Shaping a nanobody against a bacterial N-acetyltransferase

The target is an N-acetyltransferase from an Acholeplasmataceae bacterium, possibly just one domain of the protein. The site is a group of beta strands and their adjoining loops, where hydrophobic side chains lie among polar and charged ones.

The target's sequence: MIKIQHQMISYELDEKVVGFITFPLIKDGVVNINQTFTHTSHRGKGIAKELMDALYIHLKENNLKAVLNCSYAVKYFERYEEKKDVLA

The binder is a 118-residue nanobody, which starts as: QVQLQESGGGLVQAGGSLRLSCAASAAMSSIFQIGWYRQAPGKERAAAAAAFIDGNTSAADSVKGRFTISRDNAKNTVYLQMNSLKPEDTAVYYCAALYKSYDYTRYWGQGTQVTVSS

Co-folded model of the target and the binder:
């Protein structure tokens, strides 16, 4: 189950977080996507992409822009250039 | 296993203040995120405020500017300072810690009642 709480989007199985992306607010309307994590037991299952896809929707729905400070996020927006509309 | 114990709840008049404490049985330095959640009667548990290991904090829009989270690593304790309390803040308040060292498992306290009278 994907949850968005406390400037963190997480993939949770019961009480275990098997993947997350953090996006702390750095000024009004702008977040910093600064950390991604996928648990070793769930690597290769597309969890990081599912989280970033959901985060993109969250940013759009809340009129938020993002700066990128993690390598996965940079590669994601290089691959999905149509989604760069949420980049600050 | 990790145990979390909340304290500091009680009855307070609107406009008043309370400070909640959450004591953890395992080291605060291994907590990736520790947060406060609240559940009002008949409602789902909702996020209130959180602190991350890197020093970042967050607060829900409904409590922004009124609630402040802080940590005392020496005492393995997290505090929630609640100011300008409103009757709508009445709820059972839970702390929950996401431990990096316990394979990113979230542990919950048993809750403390906060009641704000008008």

Every structure here is computed, and every verdict on binding is a prediction from the modeled interface, not a measurement. Numbering runs sequentially along each chain and follows no antibody scheme. Each round edits the parent, the best binder so far, which changes only when a variant beats it.

Could you tell me whether F32L, Q33L and S58N improve predicted affinity? No, it drops sharply. In the parent, CDR1's F32 rests on the target's M8, F20, T22 and Q35, while Q33 only grazes the target. CDR2's S58 hydrogen-bonds to the target's H6 and lies against Q7. The variant has no reliable placement. Leucine may cover less surface than the ring, but the edits cannot be judged separately.

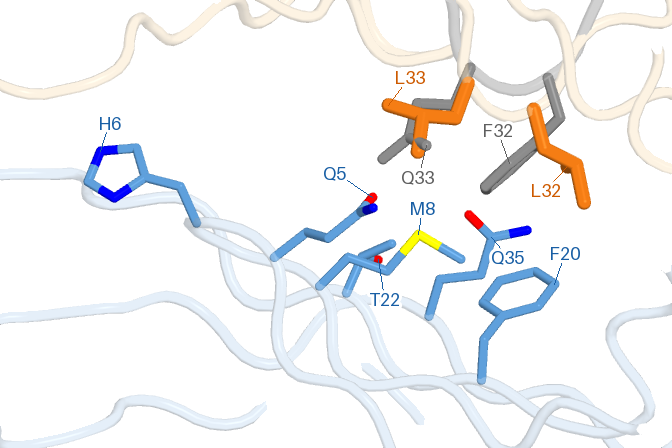
F32L and Q33L near the target's H6, M8, F20 and T22, with old side chains gray, new ones orange and target residues blue. These views use one predicted model apiece and draw its polar contacts as dashes; the text follows the consensus of the predictions, so the two can differ.

Compare the F32I, Q33T, N56V variant with the parent: which is predicted to bind more tightly? The parent, by far. Three beta-branched side chains arrive together, removing the ring at 32 and the CDR2 asparagine that touches the target's P24. No convincing complex forms, and the lost ring is only one suspect.

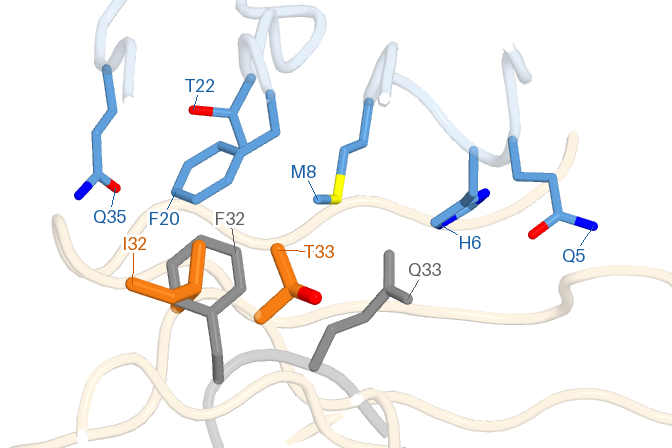
F32I and Q33T beside the target's H6, M8, F20 and T22.

Is this binder improved by S58M? It appears not; predicted binding worsens greatly. This edit alone leaves the docking uncertain. Methionine cannot make serine's hydrogen bond to the target's H6 and needs much more room against H6 and Q7, so either bonding or size could matter.

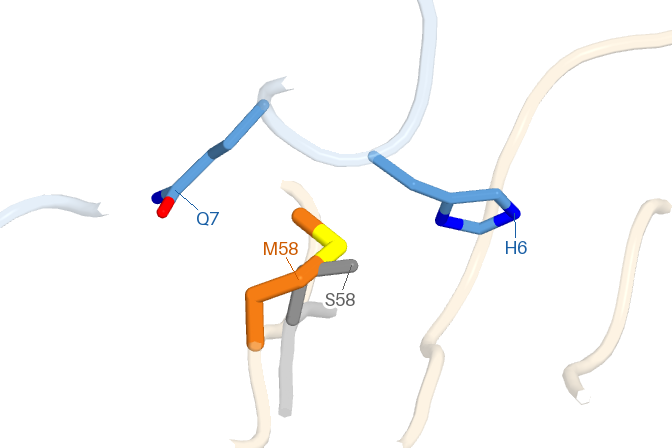
S58M beside the target's H6 and Q7.

Do F52I, S58D and R106E raise predicted affinity? No, it falls steeply. CDR2's F52 lies on the target's M8, and CDR3's R106 forms a salt bridge with E12 and a backbone hydrogen bond with E15. Glutamate at 106 would face like charges, a plausible penalty. But the variant also loses a ring, puts a charge at 58 and has no dependable pose to inspect.

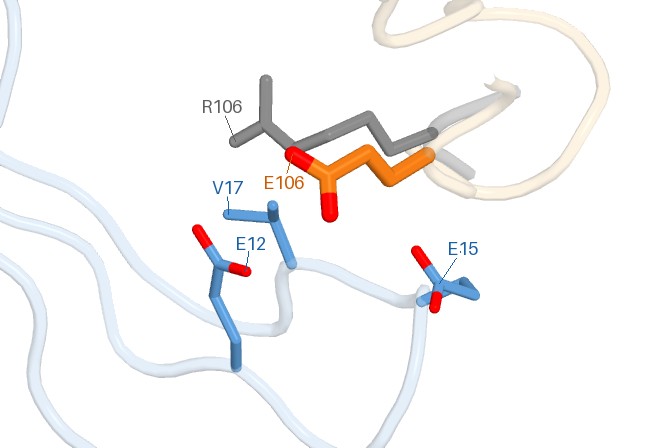
R106E near the target's E12, E15 and V17, with the variant laid onto the parent's pose.

Which should bind more tightly in the model, the A50S, T105M variant or the parent? The parent, by a wide margin. CDR2's A50 sits against the target's H6, and CDR3's T105 against E15. Serine adds polarity to one close contact and methionine adds length to the other. Either might explain why the binder no longer settles clearly.

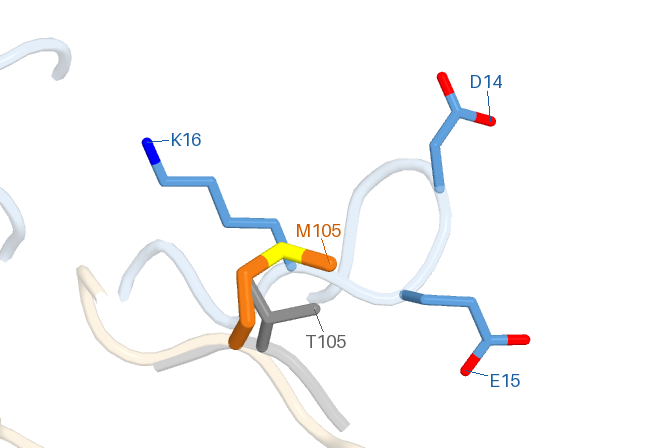
T105M beside the target's D14, E15 and K16.

Is the binder improved by Q33L, D103F and T105V? It appears so; predicted binding strengthens. CDR3's D103 gives up a salt bridge with the target's K16 and a hydrogen bond to H39, and the new phenylalanine lies against K16, V18 and H39. A ring can cover valine and the carbon stretch of lysine, which may be worth more than an exposed charge pair.

Meanwhile, L33 now rests on the target's H6, and V105 keeps the contact with E15. The binder's Y37 gains a hydrogen bond to Q5, F52 reaches T22, and L98 reaches M8. No single edit can claim the gain, and all three carry forward.

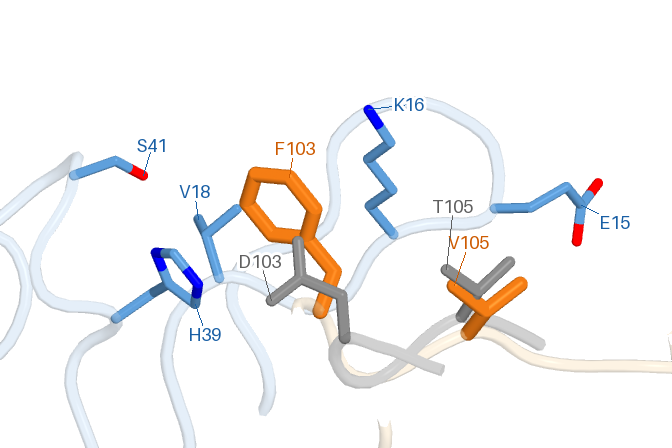
D103F and T105V among the target's E15, K16, V18 and H39.

Can you tell whether Y102E, F103G and V105T improve predicted affinity? No, affinity is predicted to drop heavily. CDR3's Y102 lies on the target's H39 and makes a backbone hydrogen bond to it, while F103 covers K16, V18 and H39. Removing both rings probably strips this patch and loosens the loop, though the variant's placement is too uncertain to show it.

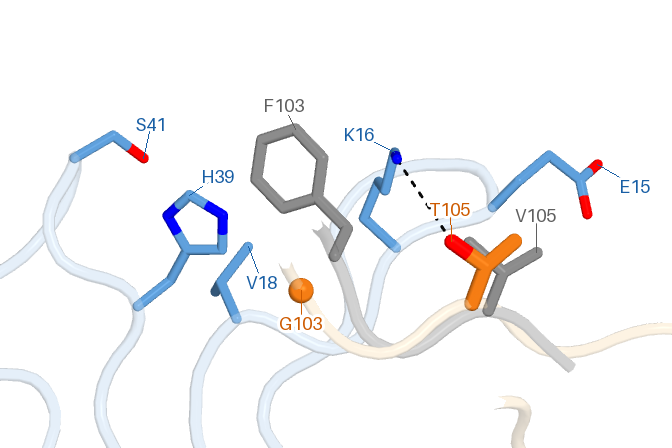
F103G and V105T near the target's E15, K16, V18 and H39.

Compare L98W with the parent: which has the tighter predicted binding? The parent does, by a long way. CDR3's L98 fits against the target's M8 and V17. Tryptophan is hydrophobic too, yet no credible complex emerges, suggesting that its broad, rigid rings do not fit the space.

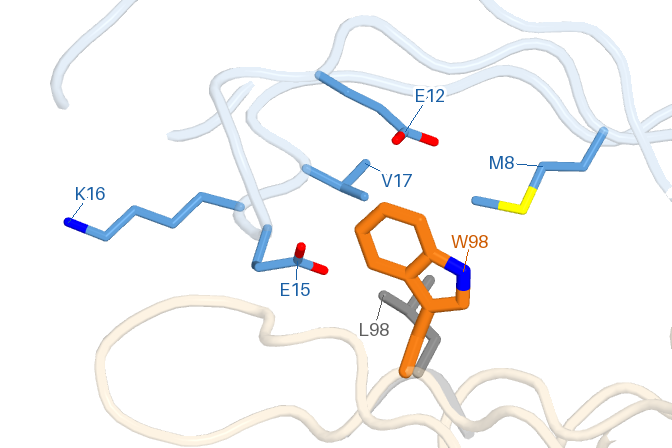
L98W near the target's M8 and V17, with the variant laid onto the parent's pose.

Do F32L, Y104K and V105N make a better binder? It appears not; predicted binding is much weaker. CDR3's Y104 lies on the target's F20 and F37 and pairs its backbone with V17. With F32 also changed, the target's F20 loses its aromatic partners, while asparagine alters the contact with E15. These losses may add up, but the model offers no firm pose.

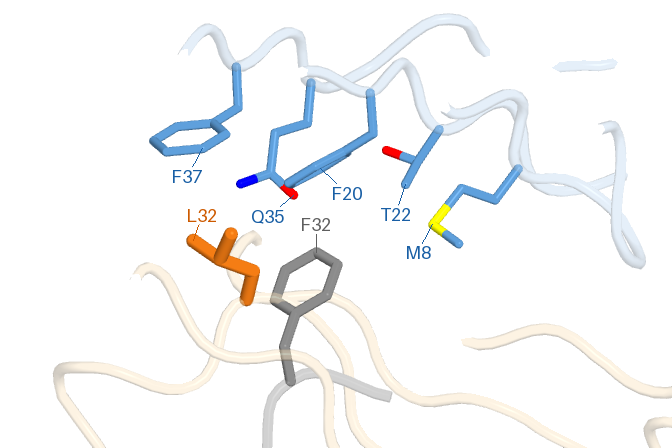
F32L beside the target's M8, F20, T22, Q35 and F37.

Would S58N, L98V and F103D improve predicted affinity? No, it drops substantially, and the docking becomes unreliable. Asparagine is bulkier against the target's H6 and Q7, and valine has less reach toward M8 and V17. Aspartate at 103 could restore the salt bridge with K16, but that possibility does not rescue this combination.

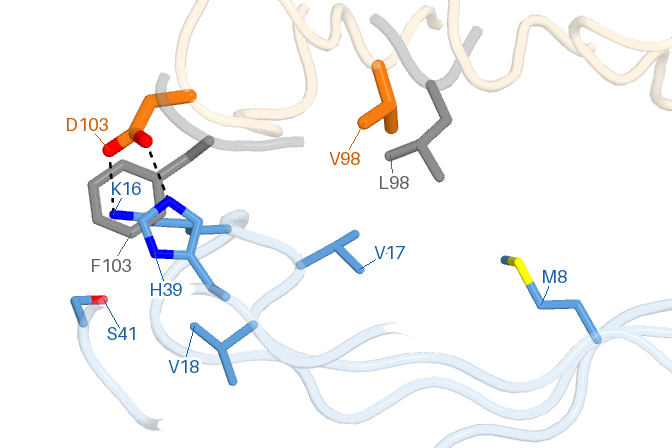
F103D and L98V near the target's M8, K16, V17, V18 and H39.

Between the S58A, S101G variant and the parent, which is predicted to bind more tightly? The variant. A58 loses serine's hydrogen bond to the backbone of the target's H6 but stays against H6 and Q7. The bond is thus dispensable here, and size becomes the likelier problem with methionine. CDR3's position 101 makes no lasting target contact before or after, though glycine may ease the loop's shape. The credit cannot be divided, and both edits enter the parent.

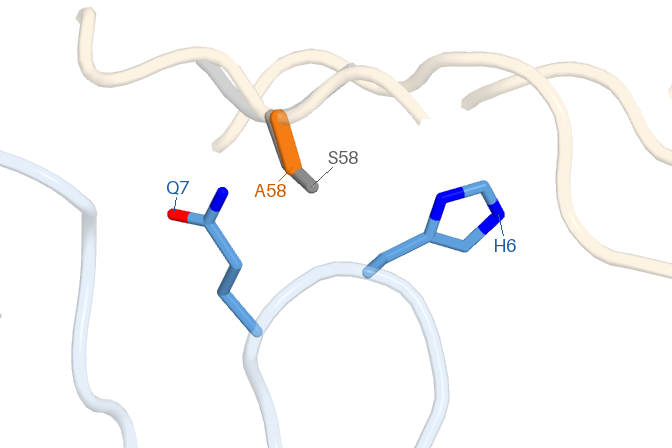
S58A beside the target's H6 and Q7.

Is this binder improved by L33E, I34M and N56G? It appears not; predicted binding worsens greatly. E33 only brushes the target's H6, where leucine rested, and G56 loses the contact with P24. CDR1's position 34 stays off the interface. The binder's F52 also shifts from M8 and T22 to H6, so the loss may reflect disturbed packing across CDR1 and CDR2.

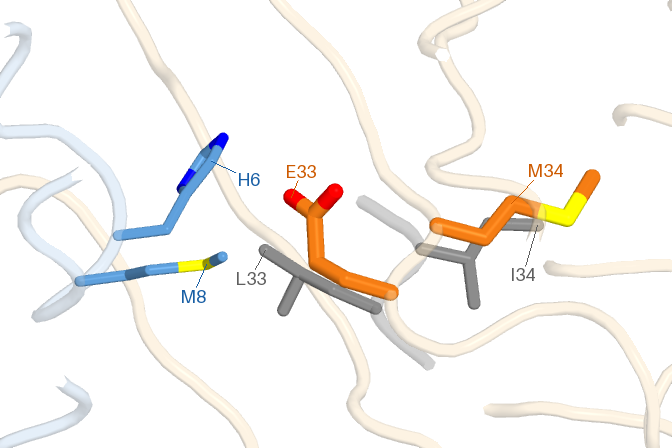
L33E and I34M near the target's H6 and M8.

Could you say whether F32N improves predicted affinity? No, it plunges. A small polar amide replaces the ring covering the target's M8, F20, T22 and Q35, and the binder finds no clear seat. This isolated edit suggests that the patch needs a broad hydrophobic partner, which also fits the earlier variants carrying leucine or isoleucine.

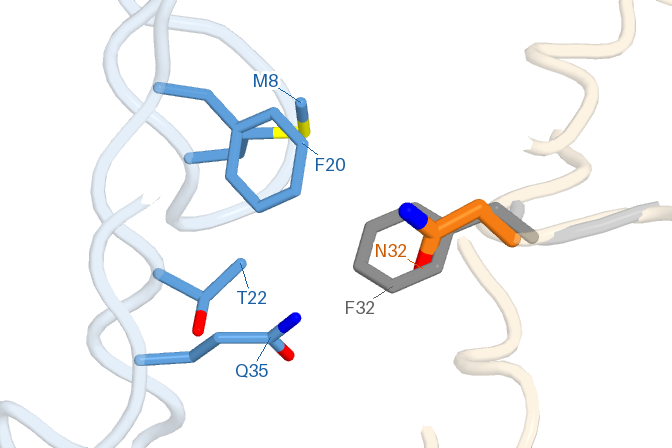
F32N near the target's M8, F20, T22 and Q35, with the variant laid onto the parent's pose.

Compare the D54L, V105K variant with the parent: which is expected to bind more tightly? The parent, by far. CDR2's position 54 merely trades a glancing touch on the target's N34 for one on Q35. K105 lies against E15 but forms no salt bridge despite the opposite charge. Farther off, the binder's L33 loses H6 and A47 loses Q5, hinting at a shift in seating.

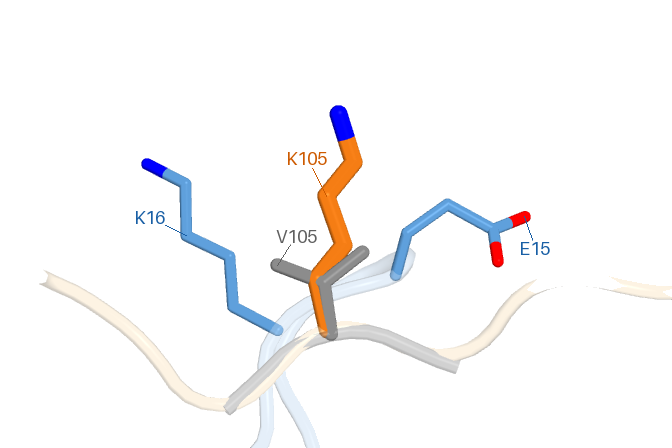
V105K beside the target's E15 and K16.

Is the binder improved by V105T alone? It appears so; predicted binding tightens, and threonine returns to the parent. Both residues lie against the target's E15, so the contacts do not explain the gain, though a hydroxyl may suit this polar spot. The result suggests that the earlier trio containing T105V won through its other edits, and that the one containing V105T lost through its others.

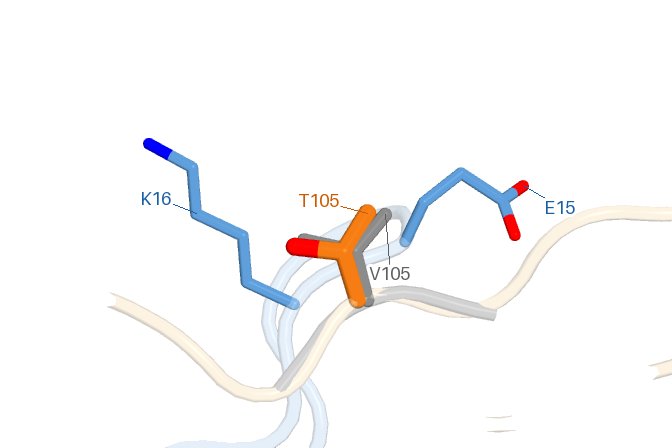
V105T beside the target's E15 and K16.

Do L33F, Y102G and Y104F increase predicted affinity? No, it falls a long way, with no trustworthy pose. Position 33 grows bulkier against the target's H6, 102 loses the ring on H39, and 104 keeps its ring for F20 and F37 but sheds its hydroxyl. Glycine looks the most disruptive, although nothing isolates it.

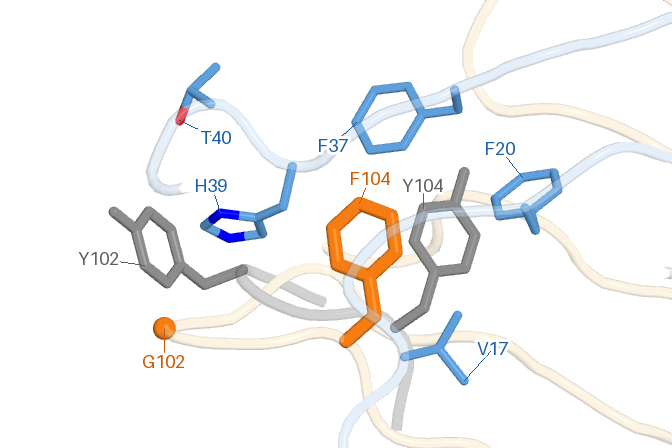
Y104F and Y102G near the target's V17, F20, F37 and H39.

Which is predicted to bind more tightly, the L33D, A58N variant or the parent? The parent, by a large margin. Both positions rest on the target's H6. One becomes short and charged, the other larger and polar, and the model cannot place the binder with confidence. Lost hydrophobic cover and crowding are both plausible causes.

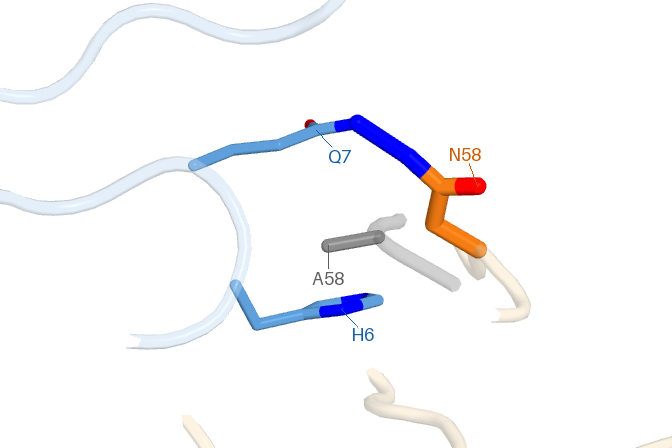
A58N beside the target's H6 and Q7.

The best design overall carries Q33L, S58A, S101G and D103F. Its modeled interface is confident, and it is predicted to bind far better than the start.

Its sequence: QVQLQESGGGLVQAGGSLRLSCAASAAMSSIFLIGWYRQAPGKERAAAAAAFIDGNTAAADSVKGRFTISRDNAKNTVYLQMNSLKPEDTAVYYCAALYKGYFYTRYWGQGTQVTVSS

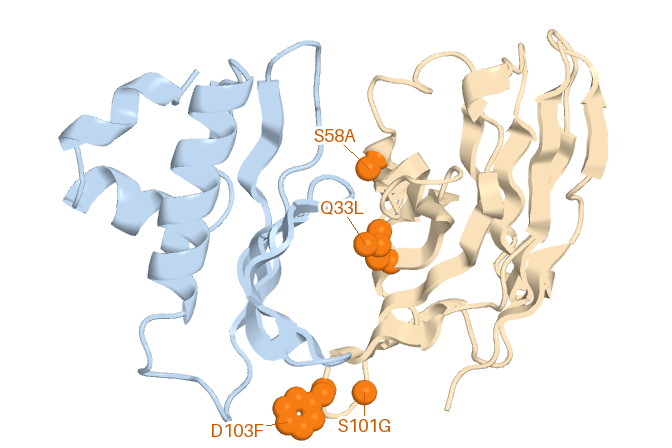
The whole final complex, with the target pale blue, the binder pale orange and side chains that differ from the start as orange spheres.

For this target, the predictions favor hydrophobic cover of the right size. Single edits support phenylalanine at binder position 32, over the target's M8 and F20, and leucine at 98, against M8 and V17. With less direct evidence, they favor rings at 102, 103 and 104 along the target's H39, V18, F20 and F37, and at 52 over M8 and T22.

Around the target's H6, the favored binder has leucine at 33 and small side chains at 50 and 58, supported by framework residues Y37 and A47. Along the target's acidic edge, it has threonine at 105 beside E15 and arginine at 106 paired with E12. It also keeps CDR3's backbone hydrogen bonds to the target's E15, V17 and H39.

The predictions disfavor extra bulk at 58 or 98 and a small polar residue at 32. More tentatively, since these edits come in groups, they advise against acids at 33 or 106, long side chains at 105, and stripping the rings from CDR3.